Nanobody variants against ribosomal protein uL30m

The target is large ribosomal subunit protein uL30m from Trebouxiophyceae: MSAEPVRKLYITLRRSFAGTRETQRKTLESLGLRYREQTVIQNNDGCTRGAISKVKHLVEVETDQAFAARKAAEAAARAAREPIRVLHPR

The starting nanobody, numbered sequentially along its chain, is: QVQLVETGGGLVQPGGSLRLSCTASGFTVSDYEMHWVRQAPGKGLEWLSSIDEYDGYTSYADSVKGRFTISRDNAKNTLYLQMNSLQPDDTAVYFCARISEDEYGTARTYWGQGTQVTVSS

Predicted starting complex, target first:
Amino acid sequence: MSAEPVRKLYITLRRSFAGTRETQRKTLESLGLRYREQTVIQNNDGCTRGAISKVKHLVEVETDQAFAARKAAEAAARAAREPIRVLHPR
Amino acid sequence: QVQLVETGGGLVQPGGSLRLSCTASGFTVSDYEMHWVRQAPGKGLEWLSSIDEYDGYTSYADSVKGRFTISRDNAKNTLYLQMNSLQPDDTAVYFCARISEDEYGTARTYWGQGTQVTVSS
Repeated sequence: MSAEPVRKLYITLRRSFAGTRETQRKTLESLGLRYREQTVIQNNDGCTRGAISKVKHLVEVETDQAFAARKAAEAAARAAREPIRVLHPR
Repeated sequence: QVQLVETGGGLVQPGGSLRLSCTASGFTVSDYEMHWVRQAPGKGLEWLSSIDEYDGYTSYADSVKGRFTISRDNAKNTLYLQMNSLQPDDTAVYFCARISEDEYGTARTYWGQGTQVTVSS
């Protein structure tokens, strides 16, 4: 890979708020994270990385490429378990 | 409504080339981050390439860098993947995808139906 910078961070809240400290909840709010399994897109800058470090145990951080691959895998796994019937035009 | 339709797949011999197309409806391709991914038989999804909405910055997975080229044609509202030097392990269903934020700031993905590429002698 050429030296292409990571420009965006895809941040997913993975763990429940239950038992979290108030400062951690405020940090999650500043990132735009409101519920478990929500993914938000943030610029890769010092402020965002600092906020992530405070809640590192609660979130997963991905590149746009990793996020796209993961979402595609989720869609494919759903289709394999419940095959989608192709409906032809009326 | 947002719709993506992939075409251009088929059977090709090893070393051959194909160009996949993804025609978009309900949005302008250049306004959004667009991606190509693939799924080989019995395997998980592999991200291949992206082109961003700001300056058209392109990125590639190491497995396809130098062989695949992502591009778009704004007049046709179409995303392309030029695939050269194809090998049997490139056999997969290829999908295009749009990634964008919804009104609540949540990242969402939109997928096409996929197009089959088979590389076999």

All structures and outcomes here are computed predictions about the interface, not measurements.

In the binder, D52 forms a salt bridge with target R7, S100 has no steady contact, and E101 rests against target I41. If D52S+S100G+E101A were made, would binding suffer? No, predicted binding improves, and this mutant becomes the parent sequence on which further changes are made. S52 only grazes target R7, while G100 and A101 graze target I41. Removing a charge beside that hydrophobic isoleucine may outweigh the lost salt bridge, but no single change can take the credit.

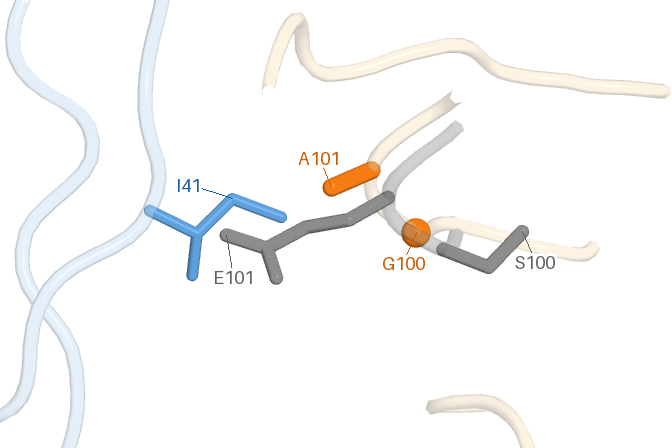
E101A and S100G are shown near target I41, with old side chains gray, new ones orange and target residues blue. The close-ups each come from a single predicted structure, whose polar contacts are dashed; the discussion ignores those that don't recur across predictions.

Binder S59 lies against target E4. Were the binder to carry S59Y, how would it fare? Likely worse than the parent sequence, which is kept. The tyrosine reaches target Q65 as well as E4, and the pose shifts, suggesting that the ring fits only by moving the binder.

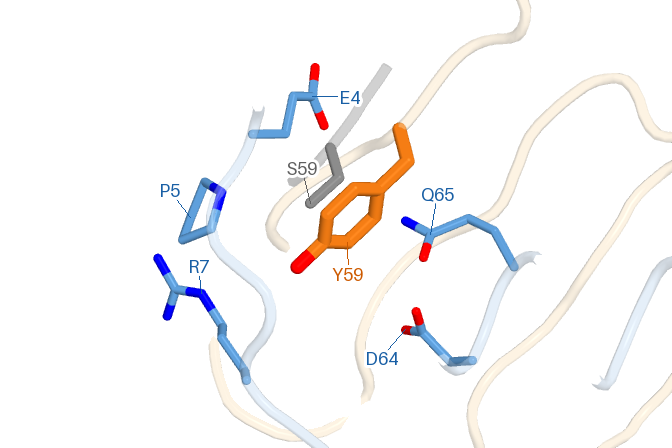
S59Y is shown with target E4, P5, R7, D64 and Q65.

In the binder's CDR1, E33 hydrogen-bonds to target Y10 and sits against the like-charged target D64. Is binding diminished in the E33N mutant? Yes, predicted binding falls sharply, and the change is dropped. The binder can no longer be placed reliably. Although asparagine removes the charge repulsion, it may be too short to keep the hydrogen bond, and it offers no negative charge to nearby target K8.

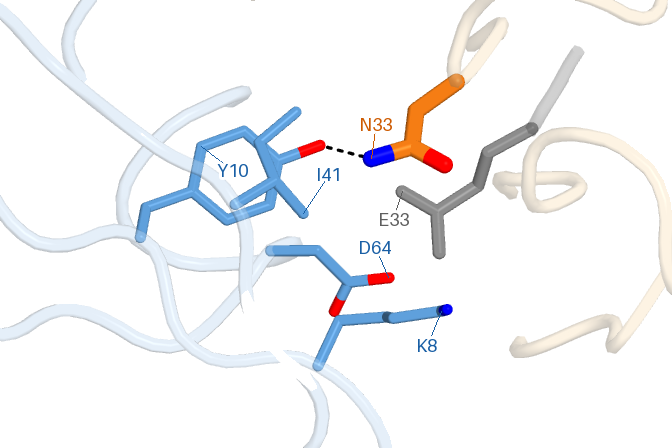
E33N is shown with target K8, Y10, I41 and D64.

Binder D55 pairs with target R7, Y57 leans on target P5 and R7, and T109 meets target F67 and K71. What verdict would you give D55Q+Y57A+T109Y? Strongly unfavourable; predicted binding drops steeply, and the parent sequence stays. No dependable pose emerges. Losing both a charge and a ring around target R7 could explain this, as could crowding at binder position 109.

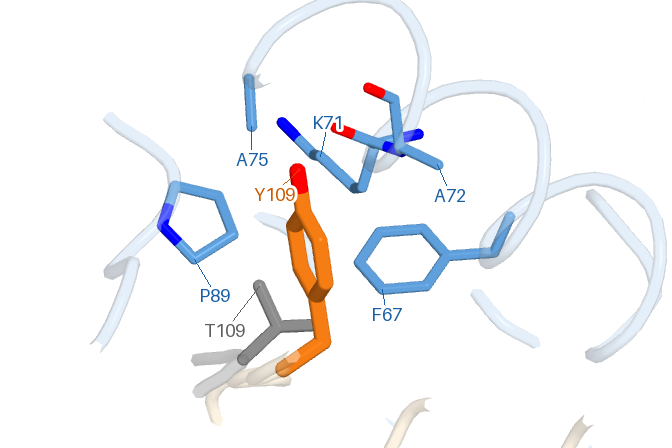
T109Y is shown with target F67, K71, A72 and A75.

Binder D55 and Y57 both hold target R7, while A107 nestles among target Y10, T39, I41 and F67, with a backbone hydrogen bond to T39. If D55N+Y57G+A107V were made, would binding suffer? Yes, severely in the prediction, so none of these changes is kept. The pose is uncertain. Branched valine may force the paired backbones apart just as CDR2 loses its grip on the arginine.

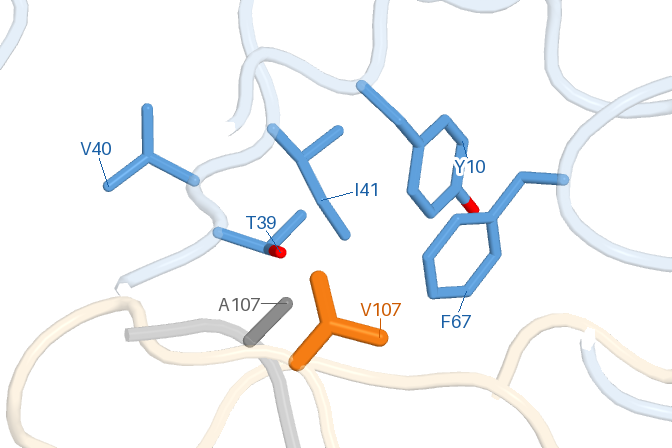
A107V is shown with target Y10, T39, I41 and F67.

Binder H35 touches target D64, D55 bridges to target R7, and A101 grazes target I41. How would a binder carrying H35R+D55Q+A101M fare? Likely far worse than the parent sequence, which stands. Its placement is unresolved. Arginine might seem a good partner for target D64, but it may be too long for this site, and glutamine gives up a salt bridge.

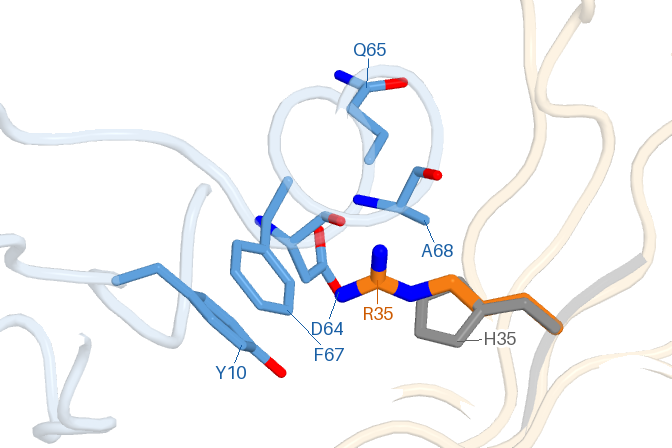
H35R is overlaid on the parent pose beside target Y10, D64, Q65 and A68.

Binder Y57 covers target P5 and R7, G100 brushes target I41, and T109 lies on target F67 and K71. Is binding diminished in the Y57S+G100S+T109I mutant? Yes, it is predicted to weaken, and the parent sequence is retained. There is no trustworthy pose to inspect. Serine cannot supply tyrosine's broad packing surface, which is a plausible cause, though the other changes may contribute.

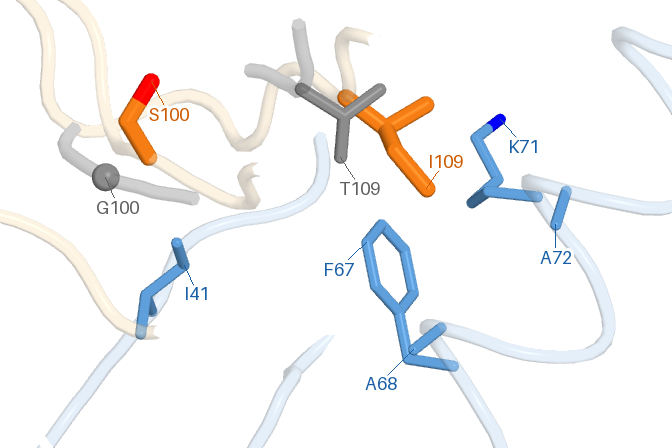
T109I and G100S are shown with target I41, F67, A68 and K71.

In the binder's CDR3, G100 makes only glancing contact with target I41. What is your verdict on G100W? Favourable; predicted binding goes up, and this mutant becomes the parent sequence. Tryptophan itself still only brushes target I41, but neighbouring binder A101 now settles against that residue. The benefit may therefore be indirect, arising from the shape or stiffness of the loop.

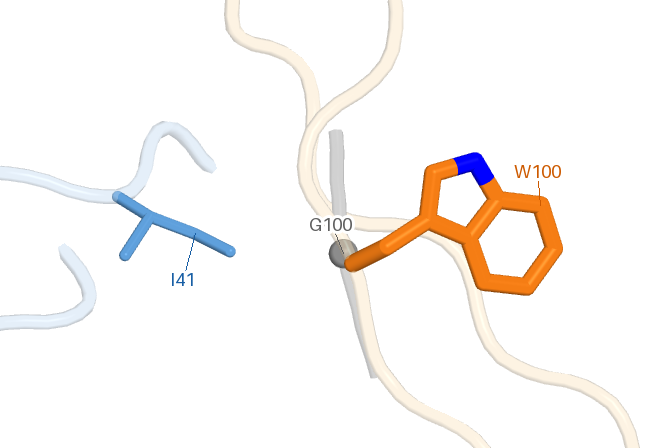
G100W is shown with target I41.

Binder E33 now forms a salt bridge with target K8 alongside its contacts with target Y10 and D64. Binder Y57 rests on target P5 and R7, and A107 pairs with the backbone of target T39. Would binding suffer with E33S+Y57S+A107P? Yes, a large loss is predicted, and the changes are discarded. No clear pose is found. Proline lacks the amide hydrogen used in backbone pairing, and both serines are probably too short to preserve the old contacts.

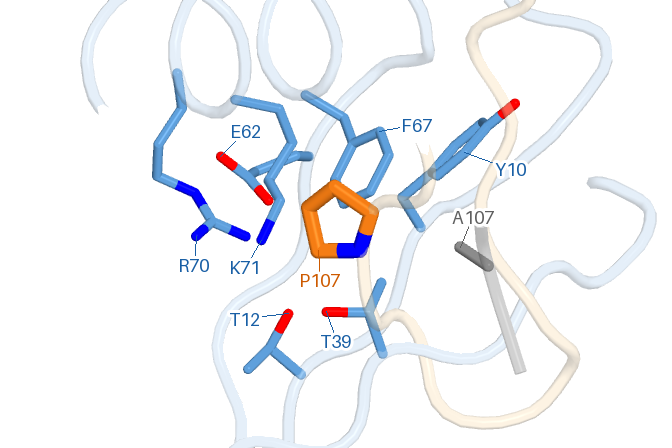
A107P is overlaid on the parent pose near target Y10, T12, T39 and F67.

Binder Y104 skims target R34 and Q38, T106 hydrogen-bonds to target Q38, and A107 fits among target Y10, T39, I41 and F67. Were the binder to carry Y104S+T106F+A107L, how would it fare? Likely much worse than the parent sequence, which remains in place. The new contacts are uncertain. Phenylalanine has no hydroxyl for hydrogen bonding, and leucine may overfill the space that alanine occupies.

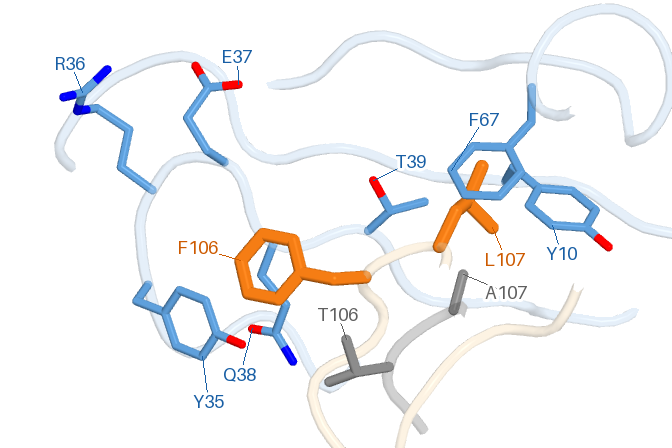
A107L and T106F are overlaid on the parent pose near target Y10, Y35, Q38, T39 and F67.

Binder E33 engages target K8, Y10 and D64, S59 lightly touches target E4 and Q65, and A107 lies along target T39. Is binding diminished in the E33R+S59N+A107Q mutant? Yes, greatly in the prediction, and the mutant is set aside. It has no reliable pose. The charge reversal would put arginine near the positive target K8, while glutamine would bring polar bulk into a snug, largely hydrophobic site.

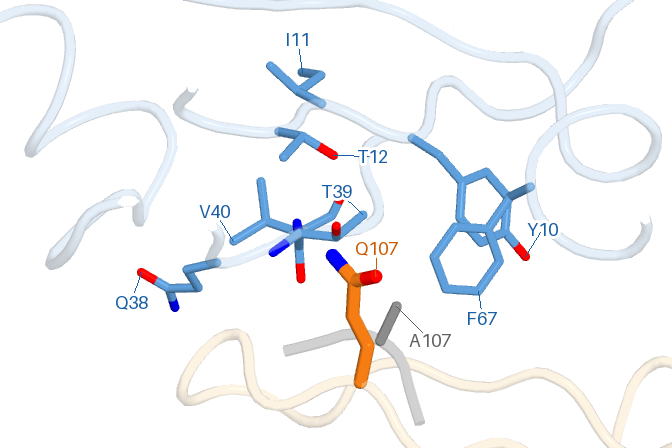
A107Q is overlaid on the parent pose near target Y10, Q38, T39 and F67.

Along CDR3, binder A101 contacts target I41, A107 tucks against target Y10, T39, I41 and F67, and T109 meets target F67 and K71. What verdict does A101S+A107L+T109Y deserve? Very unfavourable; computed binding falls far, and the parent sequence is unchanged. The binder's position is in doubt. Larger side chains converging on target F67 may lift the loop away, although their separate effects are unknown.

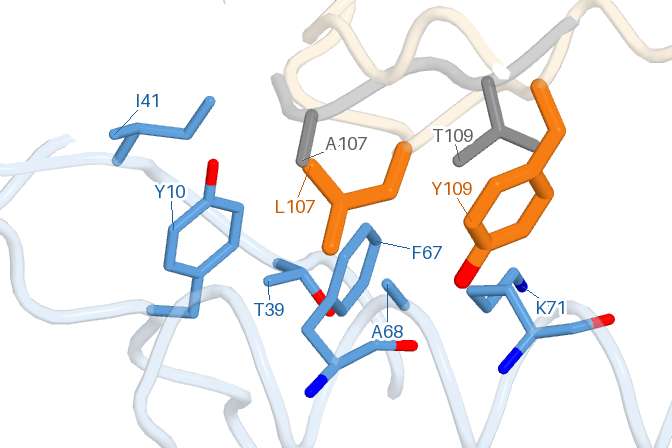
A107L and T109Y are overlaid on the parent pose near target Y10, T39, I41, F67 and K71.

Binder S52 grazes target R7, D55 forms a salt bridge with it, and A101 sits on target I41. If S52G+D55G+A101Y were made, would binding suffer? Yes, it is expected to suffer badly, so the parent sequence carries on. The complex has no convincing arrangement. The glycines remove the charge pairing and may loosen CDR2, and tyrosine may be too large beside target I41.

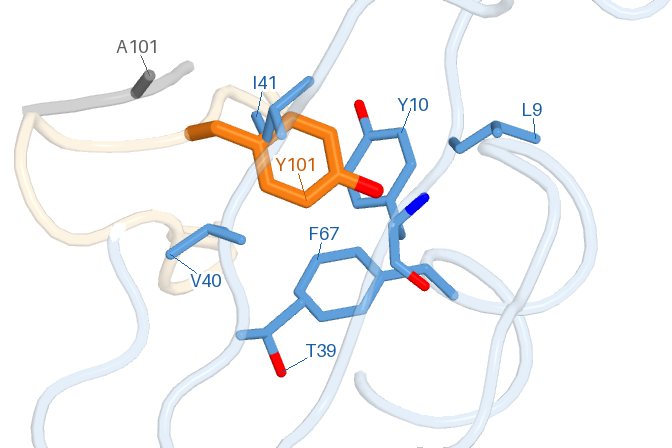
A101Y is overlaid on the parent pose near target Y10, T39, I41 and F67.

Binder E33 bonds with target K8 and Y10, S59 brushes target E4 and Q65, and I99 presses on target Y10, F67 and A68. How would a binder with E33R+S59R+I99R fare? Likely far worse than the parent sequence, and nothing is carried forward. Its contacts cannot be assigned. Arginine at position 33 may repel target K8, and at position 99 it would place a charge against a hydrophobic patch.

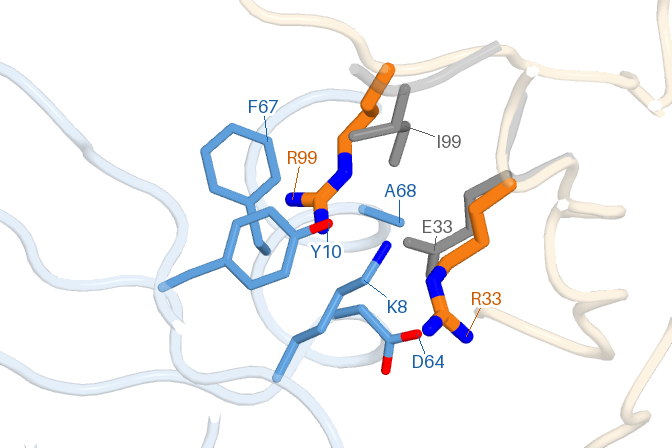
I99R and E33R are overlaid on the parent pose near target K8, Y10, D64, F67 and A68.

Binder H35 lies against target D64 and A68, D55 pairs with target R7, and S59 skims target E4 and Q65. Is binding diminished in the H35R+D55T+S59Y mutant? Yes, modelled binding is much weaker, and the parent sequence holds. No pose is dependable. S59Y is already unfavourable alone in an earlier parent, and a lost salt bridge and crowding at position 35 may add to the cost.

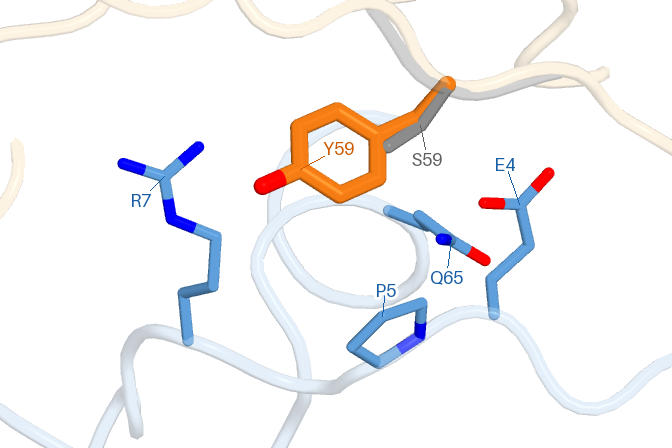
S59Y is overlaid on the parent pose near target E4, P5, R7 and Q65.

Binder W100 grazes target I41, T109 rests on target F67 and K71, and Y110 has no steady contact. What verdict would you give W100G+T109I+Y110E? Favourable; predicted binding rises, and this mutant becomes the parent sequence. I109 touches target A68 as well as F67 and K71, G100 grazes target I41, and E110 finds no lasting partner. Meanwhile, binder H35 and I99 lose contact with target A68, and A101 eases off target I41. Isoleucine plausibly suits this hydrophobic helix face better than threonine, but E110 could also contribute in ways the contacts do not explain.

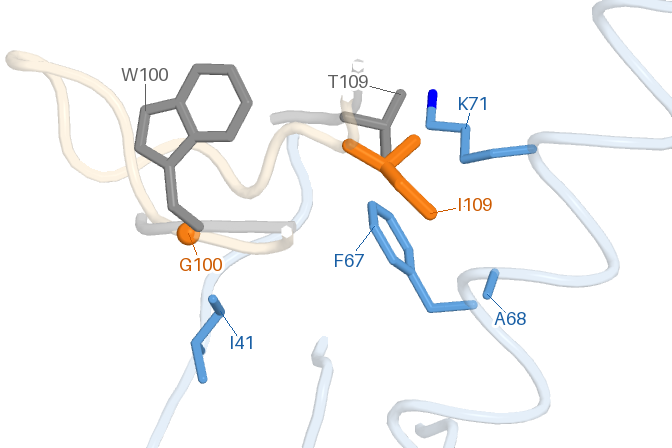
T109I and W100G are shown with target I41, F67, A68 and K71.

Binder S59 touches target E4, I99 lies on target Y10 and F67, and A101 just reaches target I41. If S59A+I99E+A101L were made, would binding suffer? Yes, the predicted loss is large, and the parent sequence is kept. The pose cannot be trusted. Burying glutamate against aromatic rings is a likely penalty, though the other changes cannot be cleared.

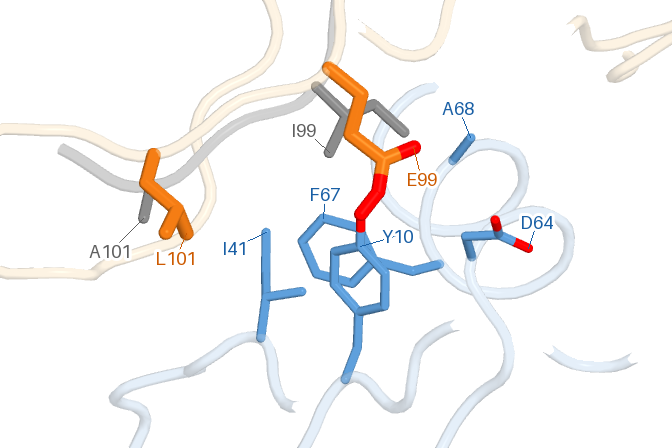
I99E and A101L are shown with target Y10, I41, D64, F67 and A68.

The best design overall carries D52S+S100G+E101A+T109I+Y110E, has a confidently modelled interface, and is predicted to bind far better than the start: QVQLVETGGGLVQPGGSLRLSCTASGFTVSDYEMHWVRQAPGKGLEWLSSISEYDGYTSYADSVKGRFTISRDNAKNTLYLQMNSLQPDDTAVYFCARIGADEYGTARIEWGQGTQVTVSS

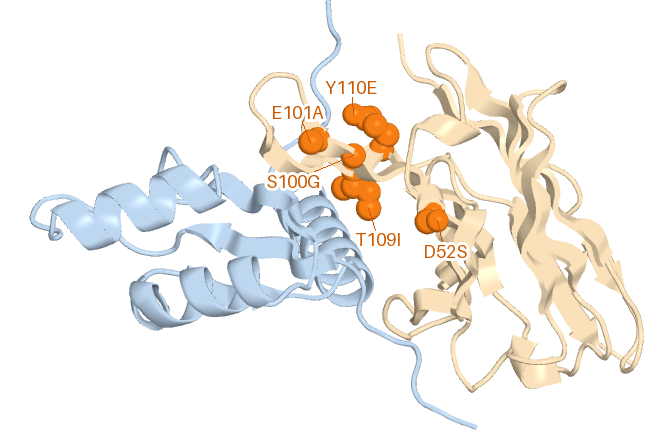
The whole final complex is shown with the target pale blue, the binder pale orange and side chains that differ from the start as orange spheres.

The predictions favour a binder that covers target Y10, I41, F67 and A68 with hydrophobic side chains of modest size: isoleucine at binder positions 99 and 109, and alanine at 107, where the backbone pairs with the target strand at T39. Beside them, binder T106 hydrogen-bonds to target Y35 and Q38. Alanine suits binder position 101, and position 100 accepts glycine or tryptophan. Binder H35 and framework residues L45, W47 and W111 extend the packing along the target helix.

Around that patch, the predictions favour complementary charges. Binder E33 and E53 pair with target K8, D55 with target R7, and K65 with target E4. Binder E33 also hydrogen-bonds to target Y10, and the ring of binder Y57 lies against target R7.

The clearest things to avoid, each tested alone, are asparagine in place of binder E33 and tyrosine in place of the small S59. Mutants with several changes also argue, less directly, against charge at binder position 99, proline or larger side chains at 107, arginine at 35, bulk at 101, tyrosine at 109, and the loss of the acid at 55 or the ring at 57.